Minibinder variants against Dorea ribosomal-protein-alanine N-acetyltransferase

The binder covers a stretch of β-sheet on ribosomal-protein-alanine N-acetyltransferase from Dorea, along with a neighbouring helix and several loops. This surface mixes nonpolar patches with acidic side chains and a few arginines.

Target sequence: MKQQIEVRIFDPQDVLGATNQSVSEILAIEKCTFPDPWSSGSIEEALKAPGYRNTGAWIEGKLAGYLFCSYVLDETEIVKIAVAPKFQRRGIATALMNEFTEWCKASGIHRWMLDVRAGNDCAAALYRSFGFTEDGVRKNYYTDPVEDAVLMSRQIP

Starting minibinder, 87 residues: HEGRAAALPIYRKLQRHRKDAKKQYEHLQVFHEMLPEEFEEFEEAVGVEFDFGAEVEDDDLVDDDAIQEFFLRRFGIDDDTPFPPFH

Co-folded model of the target and the binder:
Amino acid sequence: MKQQIEVRIFDPQDVLGATNQSVSEILAIEKCTFPDPWSSGSIEEALKAPGYRNTGAWIEGKLAGYLFCSYVLDETEIVKIAVAPKFQRRGIATALMNEFTEWCKASGIHRWMLDVRAGNDCAAALYRSFGFTEDGVRKNYYTDPVEDAVLMSRQIP
Amino acid sequence: HEGRAAALPIYRKLQRHRKDAKKQYEHLQVFHEMLPEEFEEFEEAVGVEFDFGAEVEDDDLVDDDAIQEFFLRRFGIDDDTPFPPFH
């Protein structure tokens, strides 16, 4: 039976609450997904900062993935998208990107941007399927390991 | 550096639009609205009193070096600062 993916904005009260459950759940995914995970302090700051819009994807109450973006005026930048390894290949990233797309259109955001590690072919393919194209390269932008970033964007009239 | 997470998206847009005075001023207006005290410090540092109601001309472009110096000094943000600024 197909499990329902719930995509929603992280509850500010969970971030400001005594348990910090959202921070802990995101940190756990970060540590098992990235060689250079965010710190809990950075996660907390991003969840609280104005100009960020952060969504999670839940399956049966478990956080399966998340998408962080920043926005200024009609432009947004996808900061990070992650799916926990045990939830991969179940449409989580697509669900997060679909919600992101709906929000951008409803909010009048016409330019979407991101940077991606040059060797991350899987993520690049996902972004291309959502209409992103390559704009250029930032040499040696990432660390641990050092790697170029490919700049991608999508413009909607 | 307090306000760093909020300042980083603004800085990246200022750098993206560093050659477009109209776009630069649009993002400076957001800077003013989101971080008003820090924006007053920015005005003092660059020596400009901004009037966001006025028409922006090409020669109104703010010096990119001054923007870079201010964001580095005030927020610890430079062109190599990733999202979030502690990542």
């Amino acid at each position: 039976m197909k499990q329902q993916i719930e995509v929603r904005i992280f509850d500010p009260q969970d971030v400001l609450g005594a348990t910090n459950q959202s921070v802990s759940e995101i940190l756990a995914i970060e540590k098992c997904t990235f060689p250079d995970p965010w710190s809990s302090g950075s996660i907390e700051e991003a969840l609280k900062a104005p100009g960020y819009r952060n969504t999670g994807a839940w399956i049966e109450g478990k956080l399966a993935g998340y998408l962080f973006c920043s926005y200024v005026l009609d432009e947004t930048e996808i900061v990070k998208i992650a799916v926990a390894p045990k939830f991969q290949r179940r449409g989580i990233a697509t669900a997060l990107m679909n919600e992101f797309t709906e929000w951008c259109k409803a909010s009048g955001i016409h330019r979407w941007m991101l940077d991606v590690r040059a060797g991350n072919d899987c993520a690049a393919a996902l972004y291309r399927s959502f209409g992103f194209t390559e704009d250029g390269v930032r040499k040696n932008y990432y660390t641990d390991p050092v790697e170029d970033a490919v700049l991608m964007s999508r413009q909607i009239p | 550096h307090e306000g760093r997470a909020a300042a980083l998206p603004i800085y990246r847009k200022l750098q993206r639009h560093r050659k477009d005075a109209k776009k630069q001023y649009e993002h400076l207006q957001v800077f003013h609205e989101m971080l008003p005290e820090e924006f007053e410090e920015f005005e003092e540092a660059v020596g400009v009193e901004f009037d966001f109601g006025a028409e922006v001309e090409d020669d109104d472009l703010v010096d990119d070096d001054a923007i870079q110096e201010f964001f580095l000094r005030r927020f610890g943000i430079d062109d190599d600062t990733p999202f979030p600024p502690f990542h």

The binder meets the target through its first two helices and a C-terminal loop. All structures and effects on binding are computed, not measured, and reflect how a structure prediction model judges the interface. Each variant is made from and compared with the working design, the best one so far.

1. Ala5→Arg replaces a small residue in the binder's first helix that rests against target Glu45 and makes backbone hydrogen bonds with Glu45 and Tyr52. Computed binding drops sharply, and the mutation is set aside. The model cannot place this variant with confidence, so a poor fit for the long, charged side chain is only a guess.

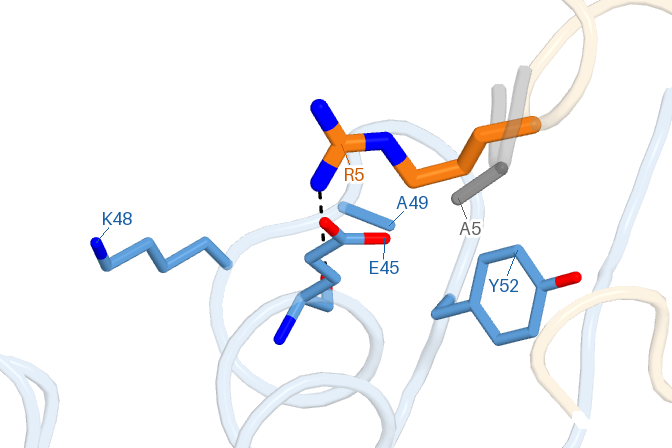
Ala5→Arg near target Glu45 and Tyr52, with the old side chain gray, the new one orange and target residues blue. These views use one predicted model apiece and draw its polar contacts as dashes; the discussion ignores those that don't recur across predictions.

2. Phe86→Asp changes a ring in the binder's loop that lies against target Glu45. Predicted binding is about the same, so Phe86 stays. The aspartate hydrogen-bonds to target Ser39 and Ser42, perhaps an even trade for the ring's contact.

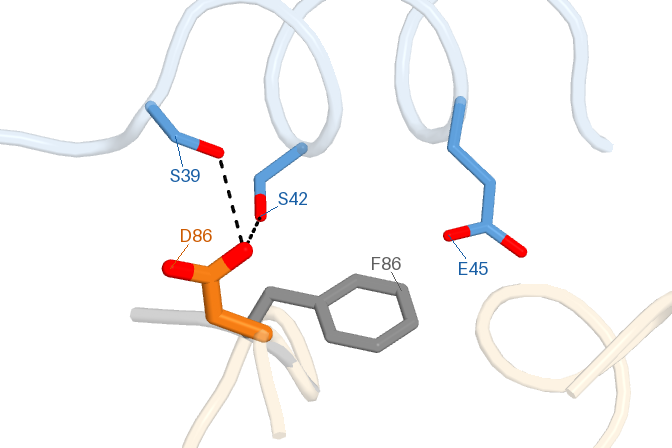
Phe86→Asp with target Ser39, Ser42 and Glu45.

3. Pro84→Val alters a loop residue touching target Trp38 and Ser42. The modelled interaction holds level, and proline remains. Valine touches only Trp38, and binder Phe86 leaves target Glu45, suggesting that the lost contacts matter little.

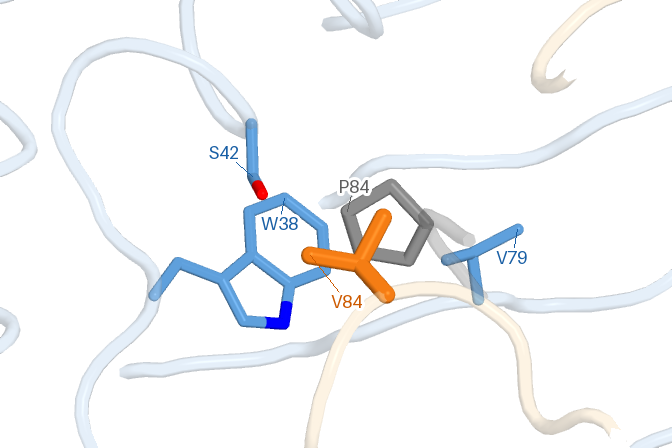
Pro84→Val with target Trp38, Ser42 and Val79.

4. Phe83→Gln removes a ring that sits against target Tyr52, Glu77 and Val79, at a loop position with a backbone hydrogen bond to Trp38. Computed binding hardly moves, and the working design stands. Glutamine still touches Val79 and hydrogen-bonds to Glu77, which may offset losing the ring and binder Lys13's salt bridge to Glu77.

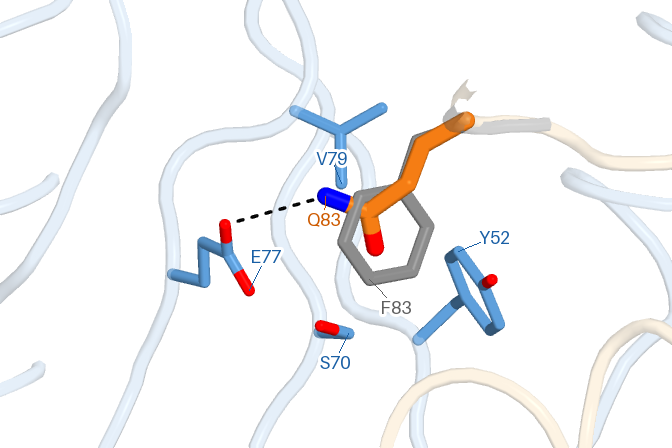
Phe83→Gln with target Tyr52, Glu77 and Val79.

5. Met34→His changes the second helix where it leans on target Pro50. The variant is far more likely to bind, by the model, and becomes the working design. Histidine touches the same proline, while binder Arg4 gains a backbone hydrogen bond to target Glu45 and binder Phe86 reaches target Ser42. The binder may sit better overall, though these contacts hardly explain so large a gain.

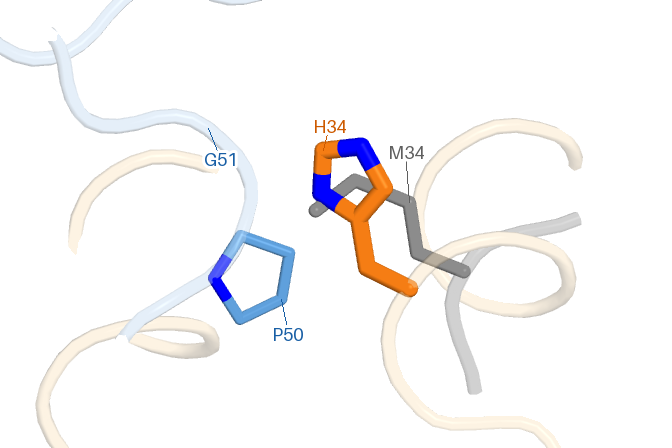
Met34→His with target Pro50 and Gly51.

6. Ala5→Pro replaces the alanine that now both touches and hydrogen-bonds to target Glu45 and Tyr52. The modelled interaction gets much weaker, so alanine stays. Proline still touches both, but binder positions 4 and 5 lose their backbone bonds to Glu45, and binder Phe86 also leaves it. Proline's constrained backbone, which lacks an amide hydrogen, is the likely cause.

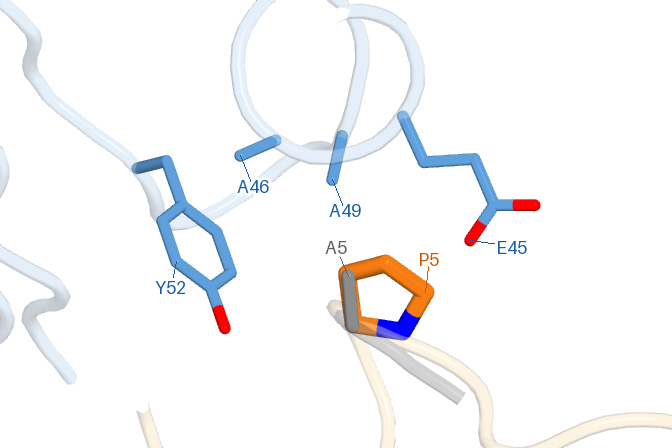
Ala5→Pro with target Glu45 and Tyr52.

7. Pro82→Leu swaps a loop residue resting on target Tyr141. It is predicted to weaken binding and is dropped. Leucine reaches target Tyr142 as well, but binder Lys13 switches its salt bridge from target Glu77 to Glu75, and binder Phe86 leaves target Ser42. Proline's stiffness may help position the loop.

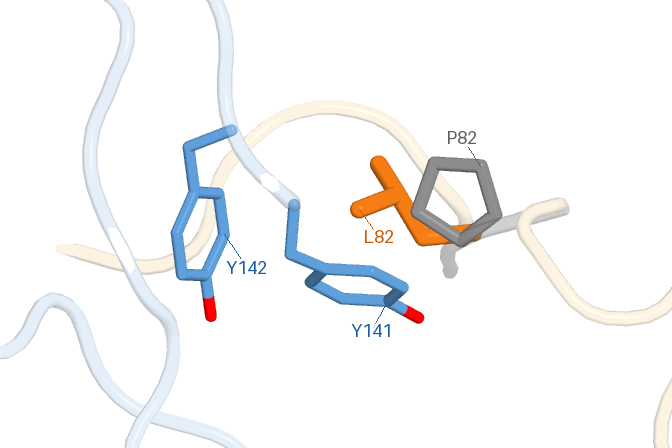
Pro82→Leu with target Tyr141 and Tyr142.

8. Phe83→Tyr adds a hydroxyl to the ring that currently contacts target Glu77 and Val79. Computed binding goes up, and the mutation is carried forward. Tyrosine keeps those contacts, also touches target Tyr52 and Ser70, and hydrogen-bonds to Ser70 and Glu77. A ring with a polar tip seems well matched to this partly polar patch of sheet.

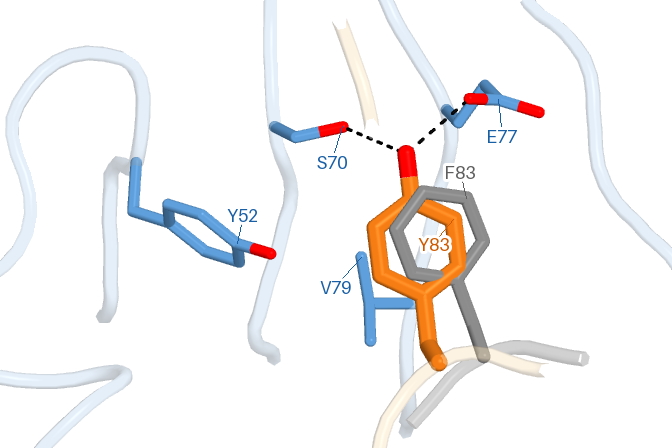
Phe83→Tyr with target Tyr52, Ser70, Glu77 and Val79.

9. Tyr83→Pro replaces that tyrosine, seated among target Tyr52, Ser70, Glu77 and Val79. The change is expected to hurt binding, so tyrosine is retained. Proline touches only target Tyr141, and binder Lys13 and His17 lose their bonds to target Glu77 and Glu75, respectively. Unlike phenylalanine, glutamine or tyrosine, it probably cannot reach the sheet.

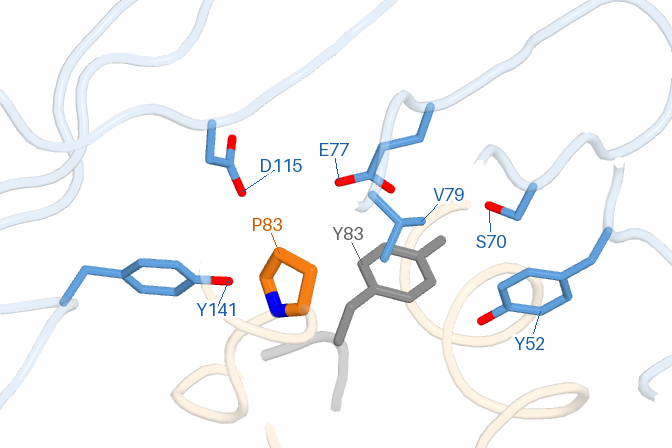
Tyr83→Pro with target Ser70, Glu77, Val79 and Tyr141.

10. Ala5→Leu enlarges the side chain beside target Glu45 and Tyr52. By the model, binding is about as likely as before, and alanine remains. Leucine preserves the backbone hydrogen bonds and also touches target Ala46. Those bonds appear to matter more than small size, so bulk alone is unlikely to explain the arginine result.

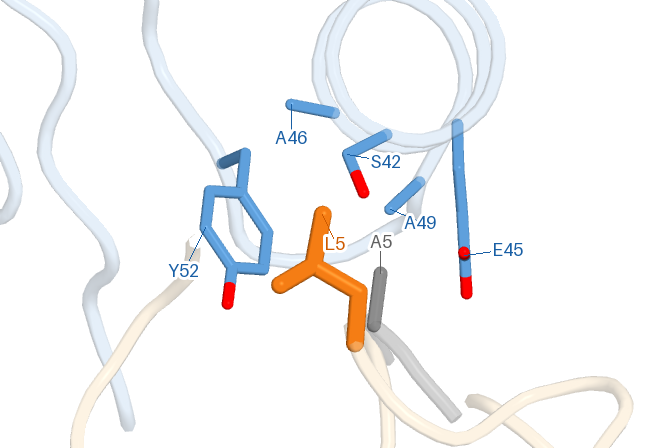
Ala5→Leu with target Glu45, Ala46 and Tyr52.

11. Arg12→Asn shortens a first-helix residue that forms salt bridges with target Glu77 and Asp115, hydrogen-bonds to Tyr141 and lies near the like-charged Arg138. Computed binding goes down, and arginine is kept. Asparagine makes no lasting target contact, and binder Lys13 and Tyr83 lose their bonds to Glu77. Arginine's reach to the acidic pair apparently outweighs any repulsion.

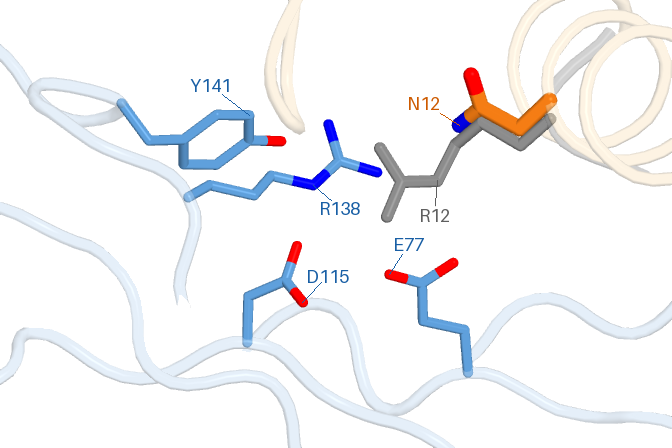
Arg12→Asn with target Glu77, Asp115, Arg138 and Tyr141.

12. Lys13→Thr replaces a first-helix lysine that lies across target Val72, Glu75 and Met113 and pairs with Glu77. The modelled interaction gets stronger, making this the working design. Threonine touches only Val72, while binder Arg16 takes up a salt bridge with Glu77. The shorter residue may make room for that arginine and ease the crowding of positive charges.

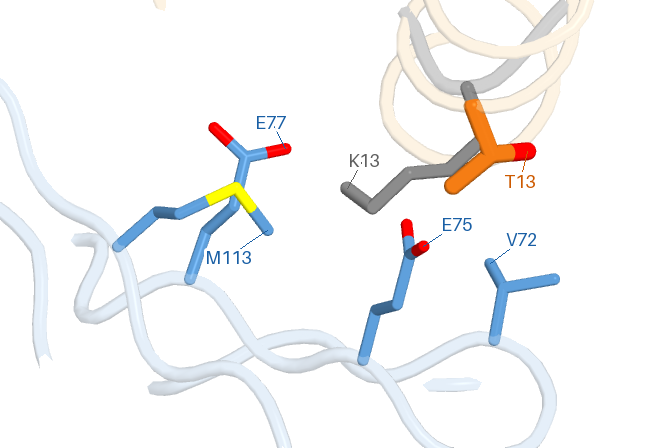
Lys13→Thr with target Val72, Glu75, Glu77 and Met113.

13. Asp80→Asn neutralizes a loop residue that grazes target Tyr141. No real change in binding is predicted, and aspartate stays. Asparagine is just as peripheral, which probably explains the result, although binder Tyr83 sits less closely against target Ser70.

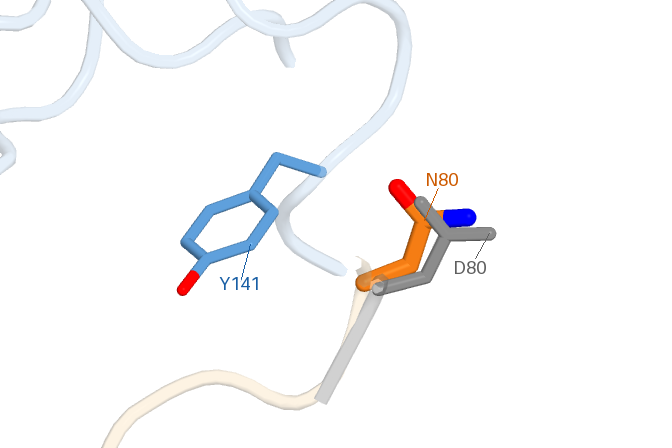
Asp80→Asn with target Tyr141.

14. Arg4→Lys alters a first-helix residue with a backbone hydrogen bond to target Glu45. Computed binding is essentially unchanged, so the mutation is not adopted. Lysine only brushes Glu45, suggesting that this bond is dispensable by itself.

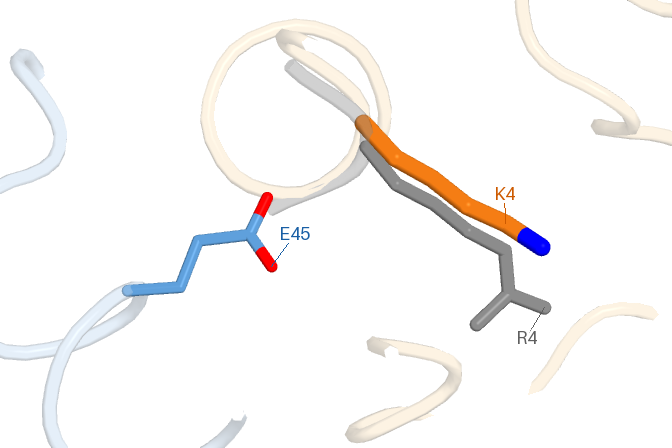
Arg4→Lys with target Glu45.

15. Asp80→Tyr puts a ring at the loop position skimming target Tyr141. The modelled interaction is much the same, leaving aspartate in place. Tyrosine makes only glancing contact with target Lys139 and Tyr141, while binder Asp79 gains a backbone hydrogen bond to target Arg138. Position 80 again seems too far out to matter much.

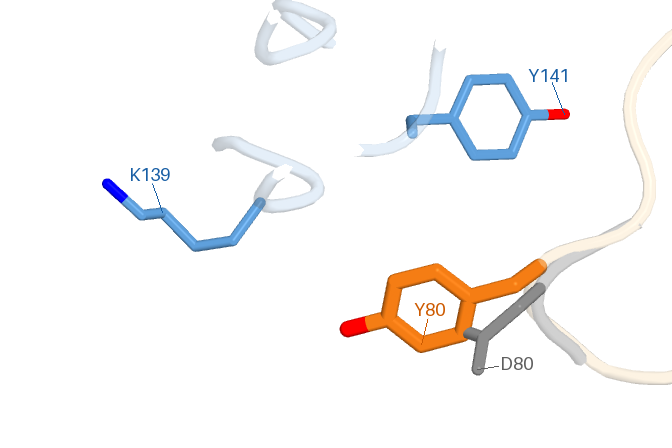
Asp80→Tyr with target Lys139 and Tyr141.

16. His27→Ile changes a second-helix residue lying against target Val72 and Leu73. It is predicted to strengthen binding and joins the working design. Isoleucine contacts Val72, while binder Glu26 now meets Leu73. A branched hydrocarbon plausibly suits this nonpolar patch better than a polar ring.

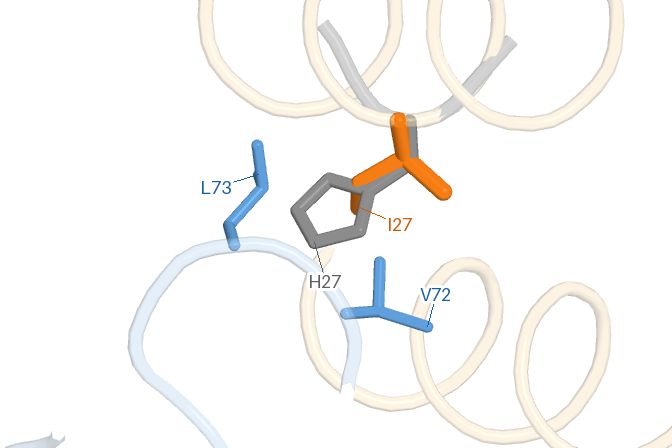
His27→Ile with target Val72 and Leu73.

The best design overall carries Lys13→Thr + His27→Ile + Met34→His + Phe83→Tyr. By the model, it is far more likely to bind than the start, and its interface is predicted with confidence.

Final sequence: HEGRAAALPIYRTLQRHRKDAKKQYEILQVFHEHLPEEFEEFEEAVGVEFDFGAEVEDDDLVDDDAIQEFFLRRFGIDDDTPYPPFH

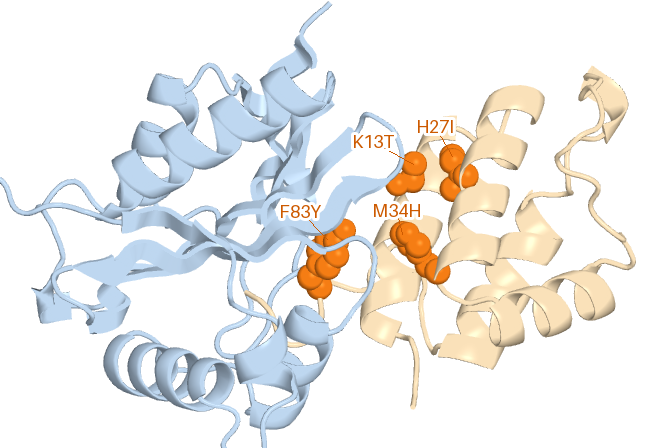
The final complex, with the target pale blue, the binder pale orange and side chains that differ from the start as orange spheres.

Against this target, the predictions favor a first helix that bonds through its backbone at position 5 to target Glu45 and Tyr52, with either alanine or leucine there. They also favor long, positive side chains over the acidic sheet: binder Arg12 pairs with target Glu77 and Asp115, and binder Arg16 with target Glu75 and Glu77, beside a short threonine at 13. On the second helix, they prefer nonpolar isoleucine at 27 against target Val72 and histidine at 34 against target Pro50. In the loop, they prefer proline at 82 against target Tyr141 and tyrosine at 83, hydrogen-bonded to target Ser70 and Glu77.

Binder positions 4, 80, 84 and 86 tolerate the mutations tried. The choices to avoid, according to the model, are arginine or proline at 5, a short neutral residue such as asparagine at 12, leucine at 82 and proline at 83.